The starting design is a 74-residue minibinder modelled against a serine/threonine-protein phosphatase from flowering plants (Mesangiospermae). Three of its strands pair with the target's backbone, and its first helix lies across a largely hydrophobic surface. All structures and effects on binding described here are computed estimates, not measurements.

Target sequence: MGANSIPTDATIDLDEQISQLMQCKPLSEQQVRALCEKAKEILMDESNVQPVKSPVTICGDIHGQFHDLAELFLLIFSFLQCPDTNYLFMGDYVDRGYYSVETVTLLVALKMRYPQRITILRGNHESRQITQVYGFYDECLRKYGNANVWKIFTDLFDYFPLTALFFVLCWQYYLEPK

Starting binder sequence: GMYEVNAETLREYIKAAKRLLDLMLEEGIKEAIVIAEDEDGNPVILNAKVRVSPDGRPYLVLIDEEGNQPTIVV

Folding the sequences together gives this model.
């Protein structure tokens, strides 16, 4: 009887899942489904506009690239061990690169593990239409043999907030060396 | 003030911050005073610092004029 058992302690499973994803090994379809169902619950309970707490680390476009995934891991692991930093991810996690599944799965797992410290915004690539053209759909087919994981993530993307409350600047540079 | 922002606005913020980091690295500047504008056009004074991550990569820290609320751009 080879069915995977349902986890009984989400915190223990998240640390194991994060460790596996850090080795660039995707979760099973069943694990992705369970993760995304719980992530949806967290996101539904959050307000539509979340204040981003200071200090904050802002992380830009990733697009599933392996080098960017490795950089993201190093920064997240280093900064998440610091109790004073929060993280703002600006969307566009999927498409173009070859590791979109691992990238977005890790970000969702980290959001669930540290829900008060991580904000994941929806970018324009977190959509059913764009992911069918720019790589994520095909990656899900290749890695899982069907479109179920793509459907799971694109449904979850509808719950990502579009905005956050943040200290925003338009840049005018006046540089005075210290 | 905090303002409601979307991914596109934050992307432009990150692009500008990375241009500042590049300029500071090219000029050998480790700390600087930067004048920016908030969404309403009001001037905001920031302290910009270049730091190095554990893997050796430079990154930018922006701190308000009171020394609080750092923003780290990677």
């Amino acid at each position: 009887m080879g069915a995977n058992s349902i986890p009984t302690d989400a915190t223990i499973d998240l640390d194991e899942q994060i460790s596996q994803l850090m080795q660039c090994k995707p979760l099973s379809e069943q694990q992705v489904r369970a993760l995304c169902e719980k992530a949806k619950e967290i996101l539904m309970d959050e307000s539509n506009v979340q204040p981003v707490k200071s200090p904050v680390t802002i992380c830009g476009d990733i697009h599933g690239q392996f080098h960017d995934l490795a950089e993201l891991f190093l920064l997240i692991f280093s900064f998440l061990q610091c109790p004073d930093t929060n993280y703002l991810f600006m969307g566009d996690y999927v498409d173009r690169g070859y590791y979109s599944v691992e990238t977005v799965t890790l970000l969702v797992a980290l959001k669930m593990r540290y829900p008060q410290r991580i904000t994941i915004l929806r970018g324009n690539h977190e959509s059913r239409q764009i992911t069918q053209v720019y790589g994520f759909y095909d990656e899900c087919l290749r890695k899982y043999g069907n479109a179920n994981v793509w459907k799971i993530f694109t449904d979850l993307f509808d719950y990502f907030p579009l905005t956050a409350l943040f200290f925003v600047l338009c840049w005018q540079y006046y540089l005075e060396p210290k | 003030g905090m303002y409601e922002v979307n991914a596109e606005t934050l992307r432009e913020y990150i692009k500008a911050a990375k241009r500042l980091l590049d300029l500071m690295l090219e000029e050998g500047i480790k700390e600087a005073i930067v004048i920016a504008e908030d969404e309403d056009g009001n001037p905001v004074i920031l302290n910009a610092k270049v730091r190095v991550s554990p893997d050796g990569r430079p990154y930018l820290v922006l701190i308000d004029e009171e020394g609080n609320q750092p923003t780290i751009v990677v």

Binder strand 1 runs along target Ala164 and Phe166, strand 2 along target Cys170 to Lys178, and strand 5 along target Val56 and Ile58. From the binder's helix, Leu10, Tyr13 and Ile14 cover a target patch that includes Ile58, Met90 and Phe166. Binder Arg11 forms salt bridges with target Asp61 and Asp92.

Each round applies substitutions to the running best binder, initially the starting design, and is compared with it. Only improvements are carried forward.

## Round 1: p.Tyr13Phe

With p.Tyr13Phe in helix 1, predicted binding is reduced. The tyrosine rests against target Ile58, Phe166 and Leu169, and its backbone hydrogen-bonds to target Trp171. Phenylalanine lacks only the hydroxyl, so that group appears to matter, but the variant cannot be placed reliably enough to show why.

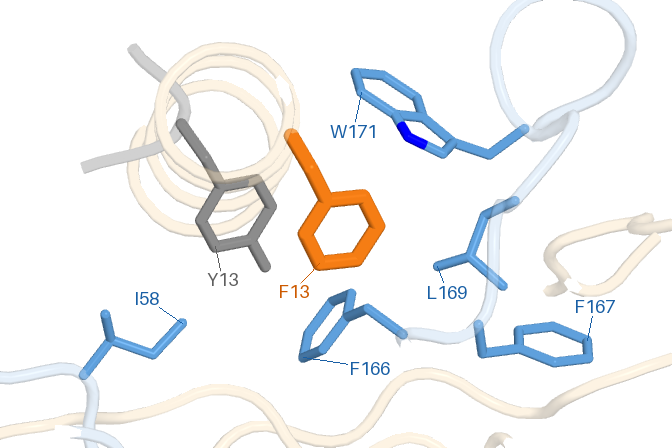
Close-up of p.Tyr13Phe, with the old side chain gray, the new one orange and target residues including Ile58, Phe166 and Trp171 blue. Only one of the repeated predictions is pictured each time, with dashes for its possible hydrogen bonds; the text follows the consensus of the predictions, so the two can differ.

## Round 2: p.Met2Lys

The substitution p.Met2Lys is predicted to diminish binding. This N-terminal methionine lies against target Pro51, Leu165 and Phe166. A charged side chain probably suits that nonpolar patch poorly, although the variant's position is uncertain.

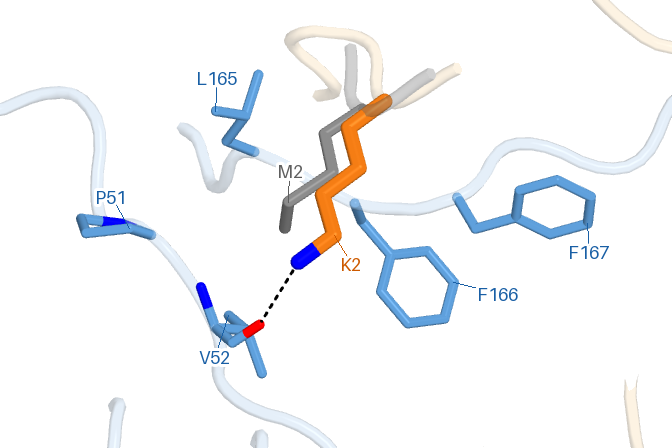
The p.Met2Lys site beside target Pro51, Leu165 and Phe166.

## Round 3: p.Ala17Ile

Computed binding goes down with p.Ala17Ile. The helix 1 alanine only grazes target Trp171, and the variant has no dependable placement. A bulkier, β-branched residue may crowd the site or destabilize the helix.

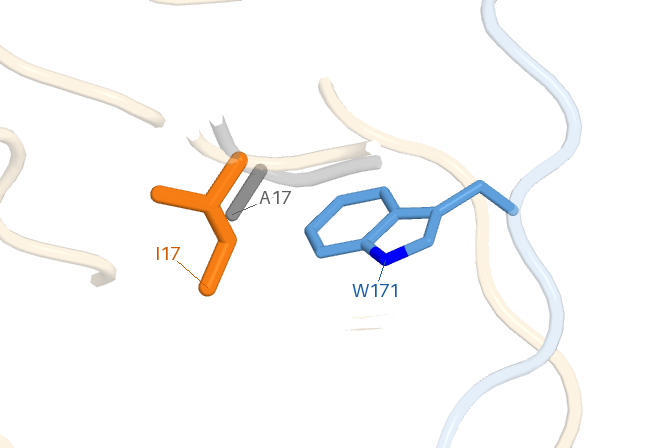
The p.Ala17Ile variant laid onto the earlier design's pose, near target Trp171.

## Round 4: p.Ala17Ser

At the same position, p.Ala17Ser is predicted to diminish binding. Its contacts are likewise unresolved. Serine is small, so bulk cannot explain both results; alanine's combination of small size, nonpolar character and helix preference may be what counts.

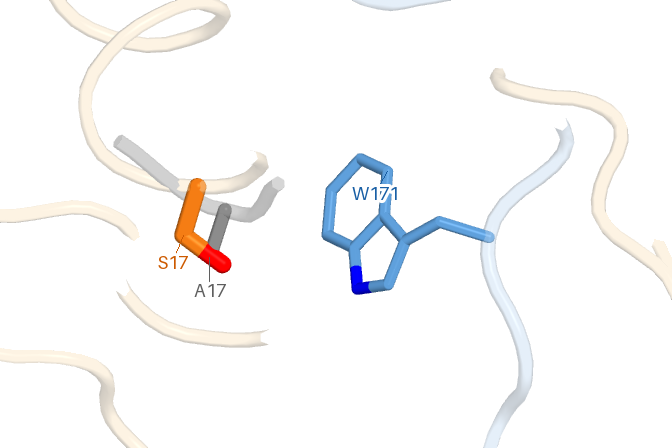
The p.Ala17Ser site with target Trp171.

## Round 5: p.Ile33Thr

With p.Ile33Thr in strand 2, predicted binding is greatly improved, and the variant becomes the running best. Threonine keeps the backbone hydrogen bond to target Glu176 but gives up isoleucine's contact with target Lys178. It retains the β-branching that favors strands, and its polarity plausibly suits these charged neighbors.

Contacts also shift farther away. Binder Tyr3 and Thr9 gain target Leu169 and Trp171, respectively, while binder Glu37 loses its backbone bond to target Cys170. Some of the benefit may come from this wider adjustment.

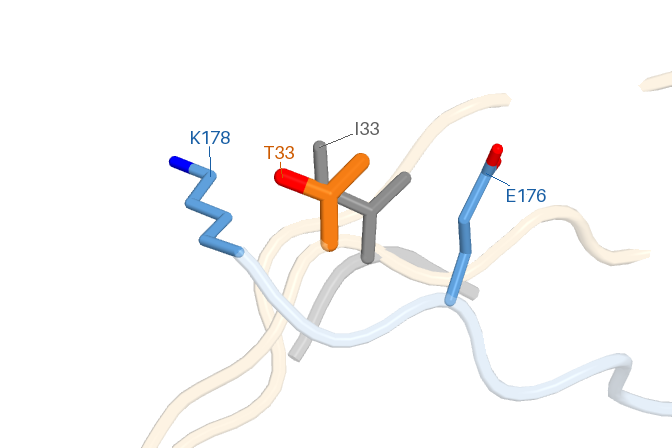
The p.Ile33Thr site with target Glu176 and Lys178.

## Round 6: p.Met2Arg/p.Leu20Pro

Computed binding goes down sharply with p.Met2Arg/p.Leu20Pro. Beforehand, the methionine covers target Pro51 and Leu165 to Phe167, and the leucine meets target Tyr173 and Leu175. No trustworthy arrangement emerges for the variant. Arginine brings charge to a hydrophobic patch and proline probably disrupts helix 1, so either could be responsible.

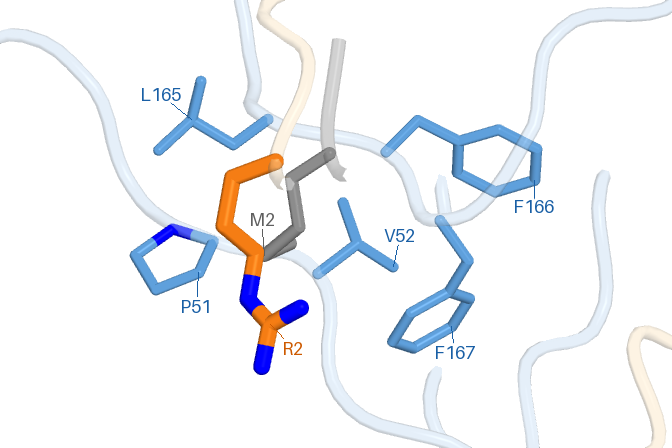
The p.Met2Arg site, with the variant laid onto the earlier design's pose, near target Pro51, Leu165 and Phe166.

## Round 7: p.Asn47Phe/p.Ile72Val

For p.Asn47Phe/p.Ile72Val, predicted binding is greatly reduced. Neither residue at binder position 47 contacts the target consistently. In strand 5, the isoleucine makes backbone hydrogen bonds with target Val56 and Ile58 and leans on Thr57, whereas valine merely brushes Ile58. Lost strand pairing is a likely cause, though an effect of the phenylalanine cannot be excluded.

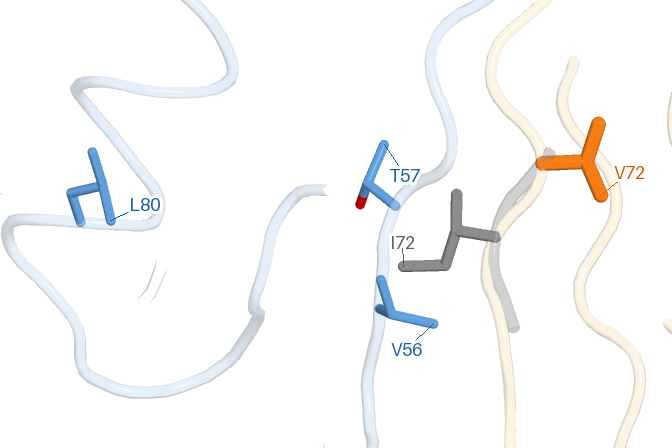
The p.Ile72Val site with target Val56, Thr57 and Leu80.

## Round 8: p.Ala7Tyr/p.Glu12Tyr

The helix 1 pair p.Ala7Tyr/p.Glu12Tyr is predicted to diminish binding. Where alanine made only glancing contacts, binder Tyr7 reaches target Met90, Gly123 and Asn124 and hydrogen-bonds to Asp92. However, binder Arg11 loses its salt bridge to that aspartate, and binder positions 9 and 12 lose target Trp171. The new contacts may displace more valuable ones.

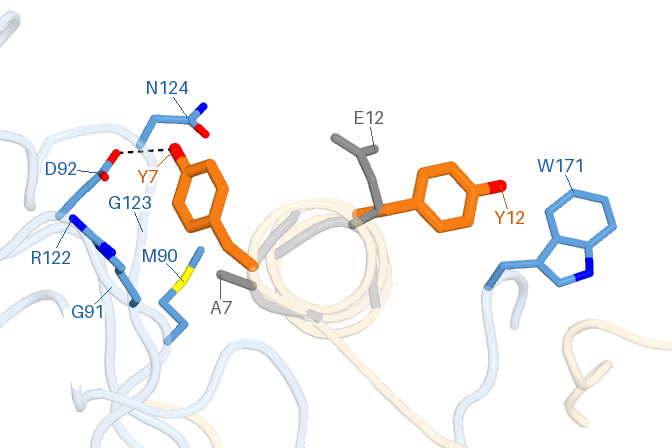
The p.Ala7Tyr/p.Glu12Tyr sites with target Met90, Asp92, Asn124 and Trp171.

## Round 9: p.Pro70Val

Computed binding goes up with p.Pro70Val, which joins p.Ile33Thr in the running best. The strand 5 proline touches target Pro55 and pairs with the backbone of Val56. Valine instead nestles among target Val56, Ile58, Phe166 and Phe167. Its strand preference and branched, nonpolar side chain probably fit this hydrophobic cluster better.

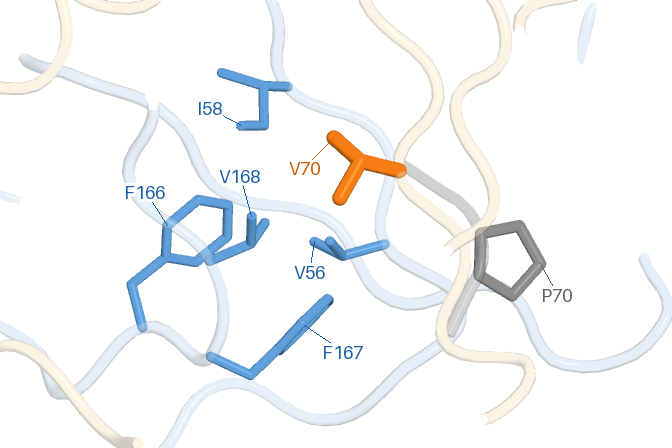
The p.Pro70Val site, with the old binder laid onto the new pose, among target Val56, Ile58, Phe166 and Phe167.

## Round 10: p.Glu12Tyr/p.Thr33Lys

Predicted binding is essentially unchanged by p.Glu12Tyr/p.Thr33Lys. This time the tyrosine maintains contact with target Trp171. The lysine still lies against target Glu176 but lacks threonine's backbone bond. Binder position 33 may therefore need polarity more than threonine specifically, unless the two substitutions offset each other.

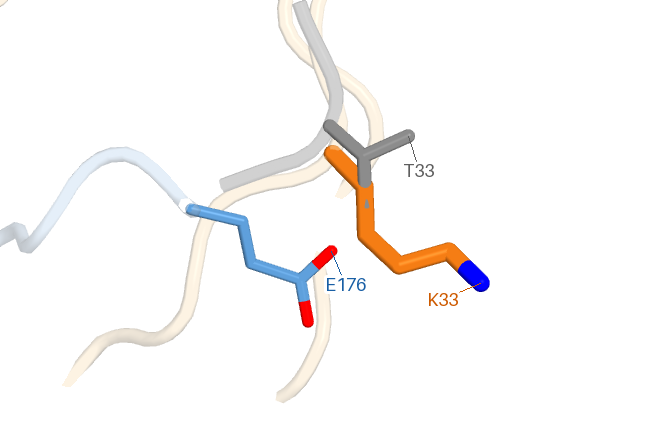
The p.Thr33Lys site beside target Glu176.

## Round 11: p.Gly1Tyr

With p.Gly1Tyr, computed binding stays about level. Both residues only skim target Phe166 and Phe167, so the added ring apparently finds no pocket at the chain's end.

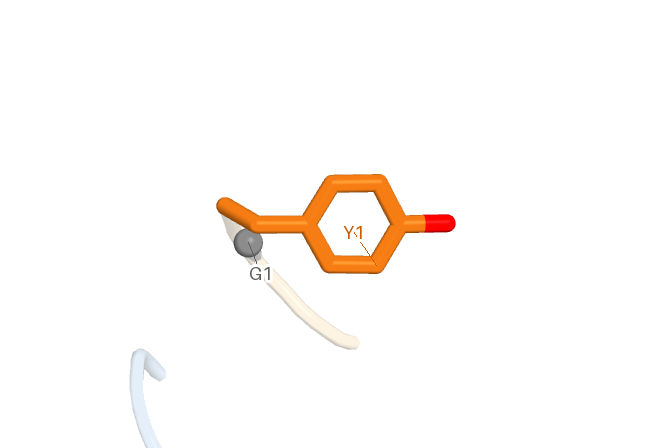
The p.Gly1Tyr site, with no target residue close enough to draw.

## Round 12: p.Tyr3Arg

The strand 1 substitution p.Tyr3Arg leaves predicted binding about the same. Arginine loses the ring's contacts with target Val168 and Leu169 but preserves the backbone bond to Phe166. Strand pairing seems more important here than the side chain.

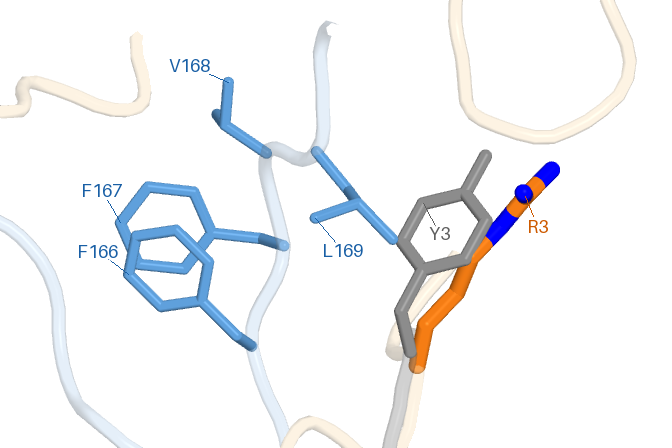
The p.Tyr3Arg site along target Phe166 to Leu169.

## Round 13: p.Val73Ile

Computed binding holds roughly steady with p.Val73Ile. Both residues pair with the backbone of target Ile58 and Gly60, while side-chain contact moves from target Leu72 to Thr57 and Leu75. Either β-branched hydrophobic residue appears to serve this end of strand 5.

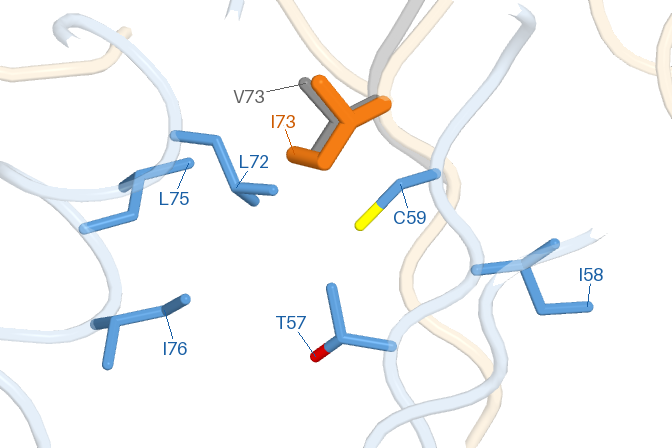
The p.Val73Ile site with target Thr57, Ile58, Leu72 and Leu75.

## Round 14: p.Leu20Val/p.Ala36Leu

The pair p.Leu20Val/p.Ala36Leu is predicted to diminish binding substantially. Both positions still touch target Tyr173, but the shorter valine in helix 1 loses target Leu175, and the larger leucine in strand 2 loses target Cys170. Binder Val5 and Thr9 also separate from target Leu169. This region seems sensitive to side-chain size, although the two effects cannot be separated.

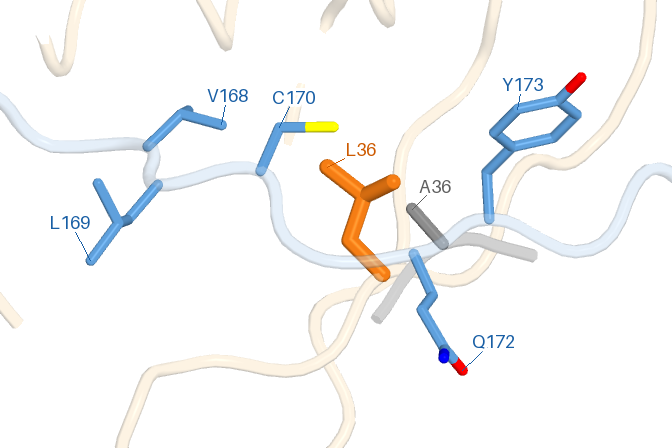
The p.Ala36Leu site with target Leu169, Cys170 and Tyr173.

## Round 15: p.Glu37Arg

After p.Glu37Arg, predicted binding is largely unchanged. Arginine keeps the backbone bond to target Trp171 and contact with Gln172, but loses hydrogen bonds to target Gln172 and Tyr174. Tolerance of the reversal suggests that charge matters little at this strand 2 position.

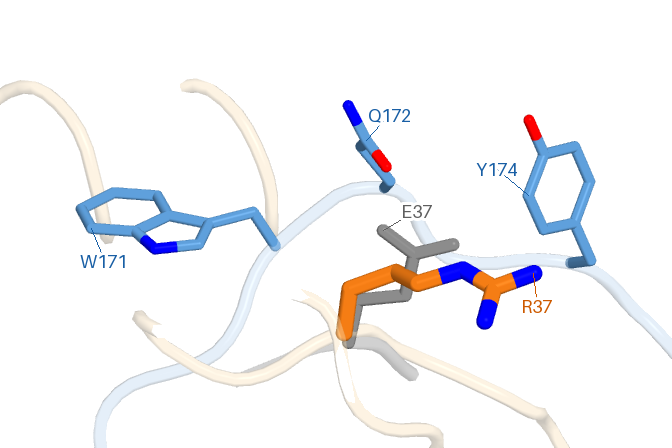
The p.Glu37Arg site with target Trp171, Gln172 and Tyr174.

## Round 16: p.Gln69Arg

The substitution p.Gln69Arg has little effect on computed binding. Both residues touch target Pro55 and hydrogen-bond to target Ser54 and Val56 through the binder's main chain, which presumably leaves the side chain free to vary.

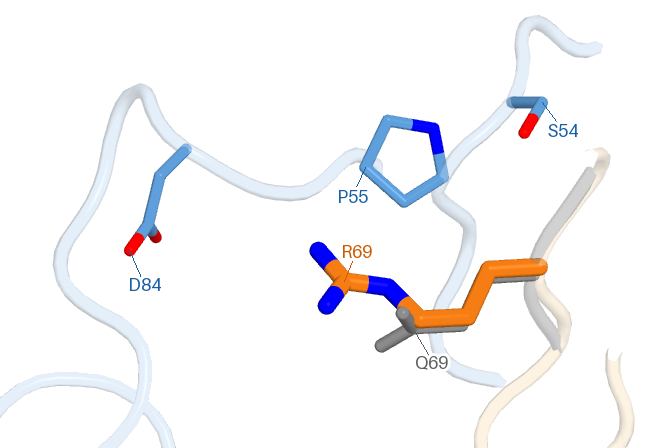
The p.Gln69Arg site with target Ser54, Pro55 and Asp84.

## Round 17: p.Ile29Trp

With the loop substitution p.Ile29Trp, predicted binding is reduced. Isoleucine scarcely reaches target Leu175, whereas tryptophan lies against both it and Pro177. Meanwhile, binder Glu37 loses contacts with target Gln172 and Tyr174, and binder Leu62 loses target Tyr173. Accommodating the large ring may disturb the neighboring interface.

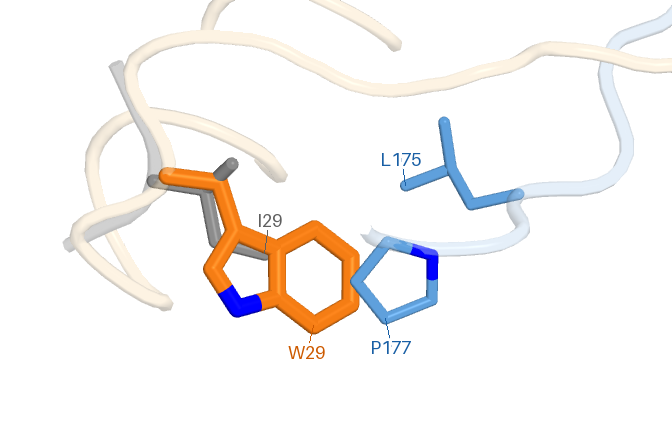
The p.Ile29Trp site with target Leu175 and Pro177.

## Round 18: p.Asp55Ser/p.Leu62Glu

The pair p.Asp55Ser/p.Leu62Glu is predicted to boost binding, and both enter the running best. The loop aspartate sits near the like charge of target Glu71; serine hydrogen-bonds to that glutamate instead, as binder Ser53 now does too. In strand 4, the new glutamate keeps leucine's contact with target Tyr173 and adds a hydrogen bond. Relieved repulsion and the added bonds may all help, but neither substitution is tested alone.

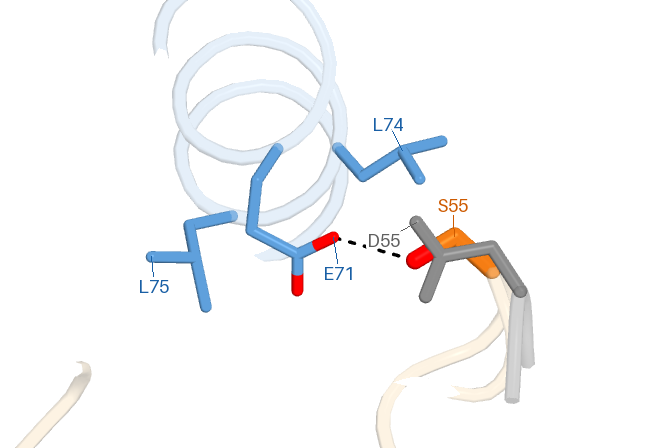
The p.Asp55Ser site with target Glu71, Leu74 and Leu75.

## Overall best design

The highest-ranked variant carries p.Ile33Thr/p.Asp55Ser/p.Leu62Glu/p.Pro70Val, and its predicted binding is greatly improved over the start, with a confidently modelled interface.

Final binder sequence: GMYEVNAETLREYIKAAKRLLDLMLEEGIKEATVIAEDEDGNPVILNAKVRVSPSGRPYLVEIDEEGNQVTIVV

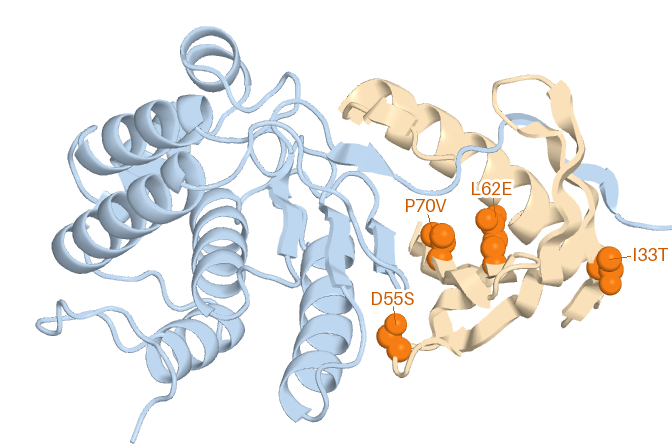
The whole final complex, with the target pale blue, the binder pale orange and side chains that differ from the start as orange spheres.

The predictions favor a binder that pairs strands with the target and covers the hydrophobic surface between them. Binder positions 3, 5, 35, 37, 69, 71 and 73 supply backbone bonds, and positions 3, 37 and 69 each tolerate arginine. Binder Leu10, Tyr13, Ile14 and Val70 cover the patch around target Ile58, Met90 and Phe166, flanked by binder Arg11 and its salt bridges. The preferred side chains are nonpolar methionine at binder position 2, tyrosine at 13, alanine at 17 and valine at 70. Near the target's charged and polar groups, the predictions favor a polar residue at binder position 33 and, as a pair, serine at 55 and glutamate at 62.

They disfavor positive charge at binder position 2 and large rings that gain local contacts while others are lost, as at position 29 and possibly 7. On the less certain evidence of paired substitutions, binder Leu20, Ala36 and Ile72 are also best left in place.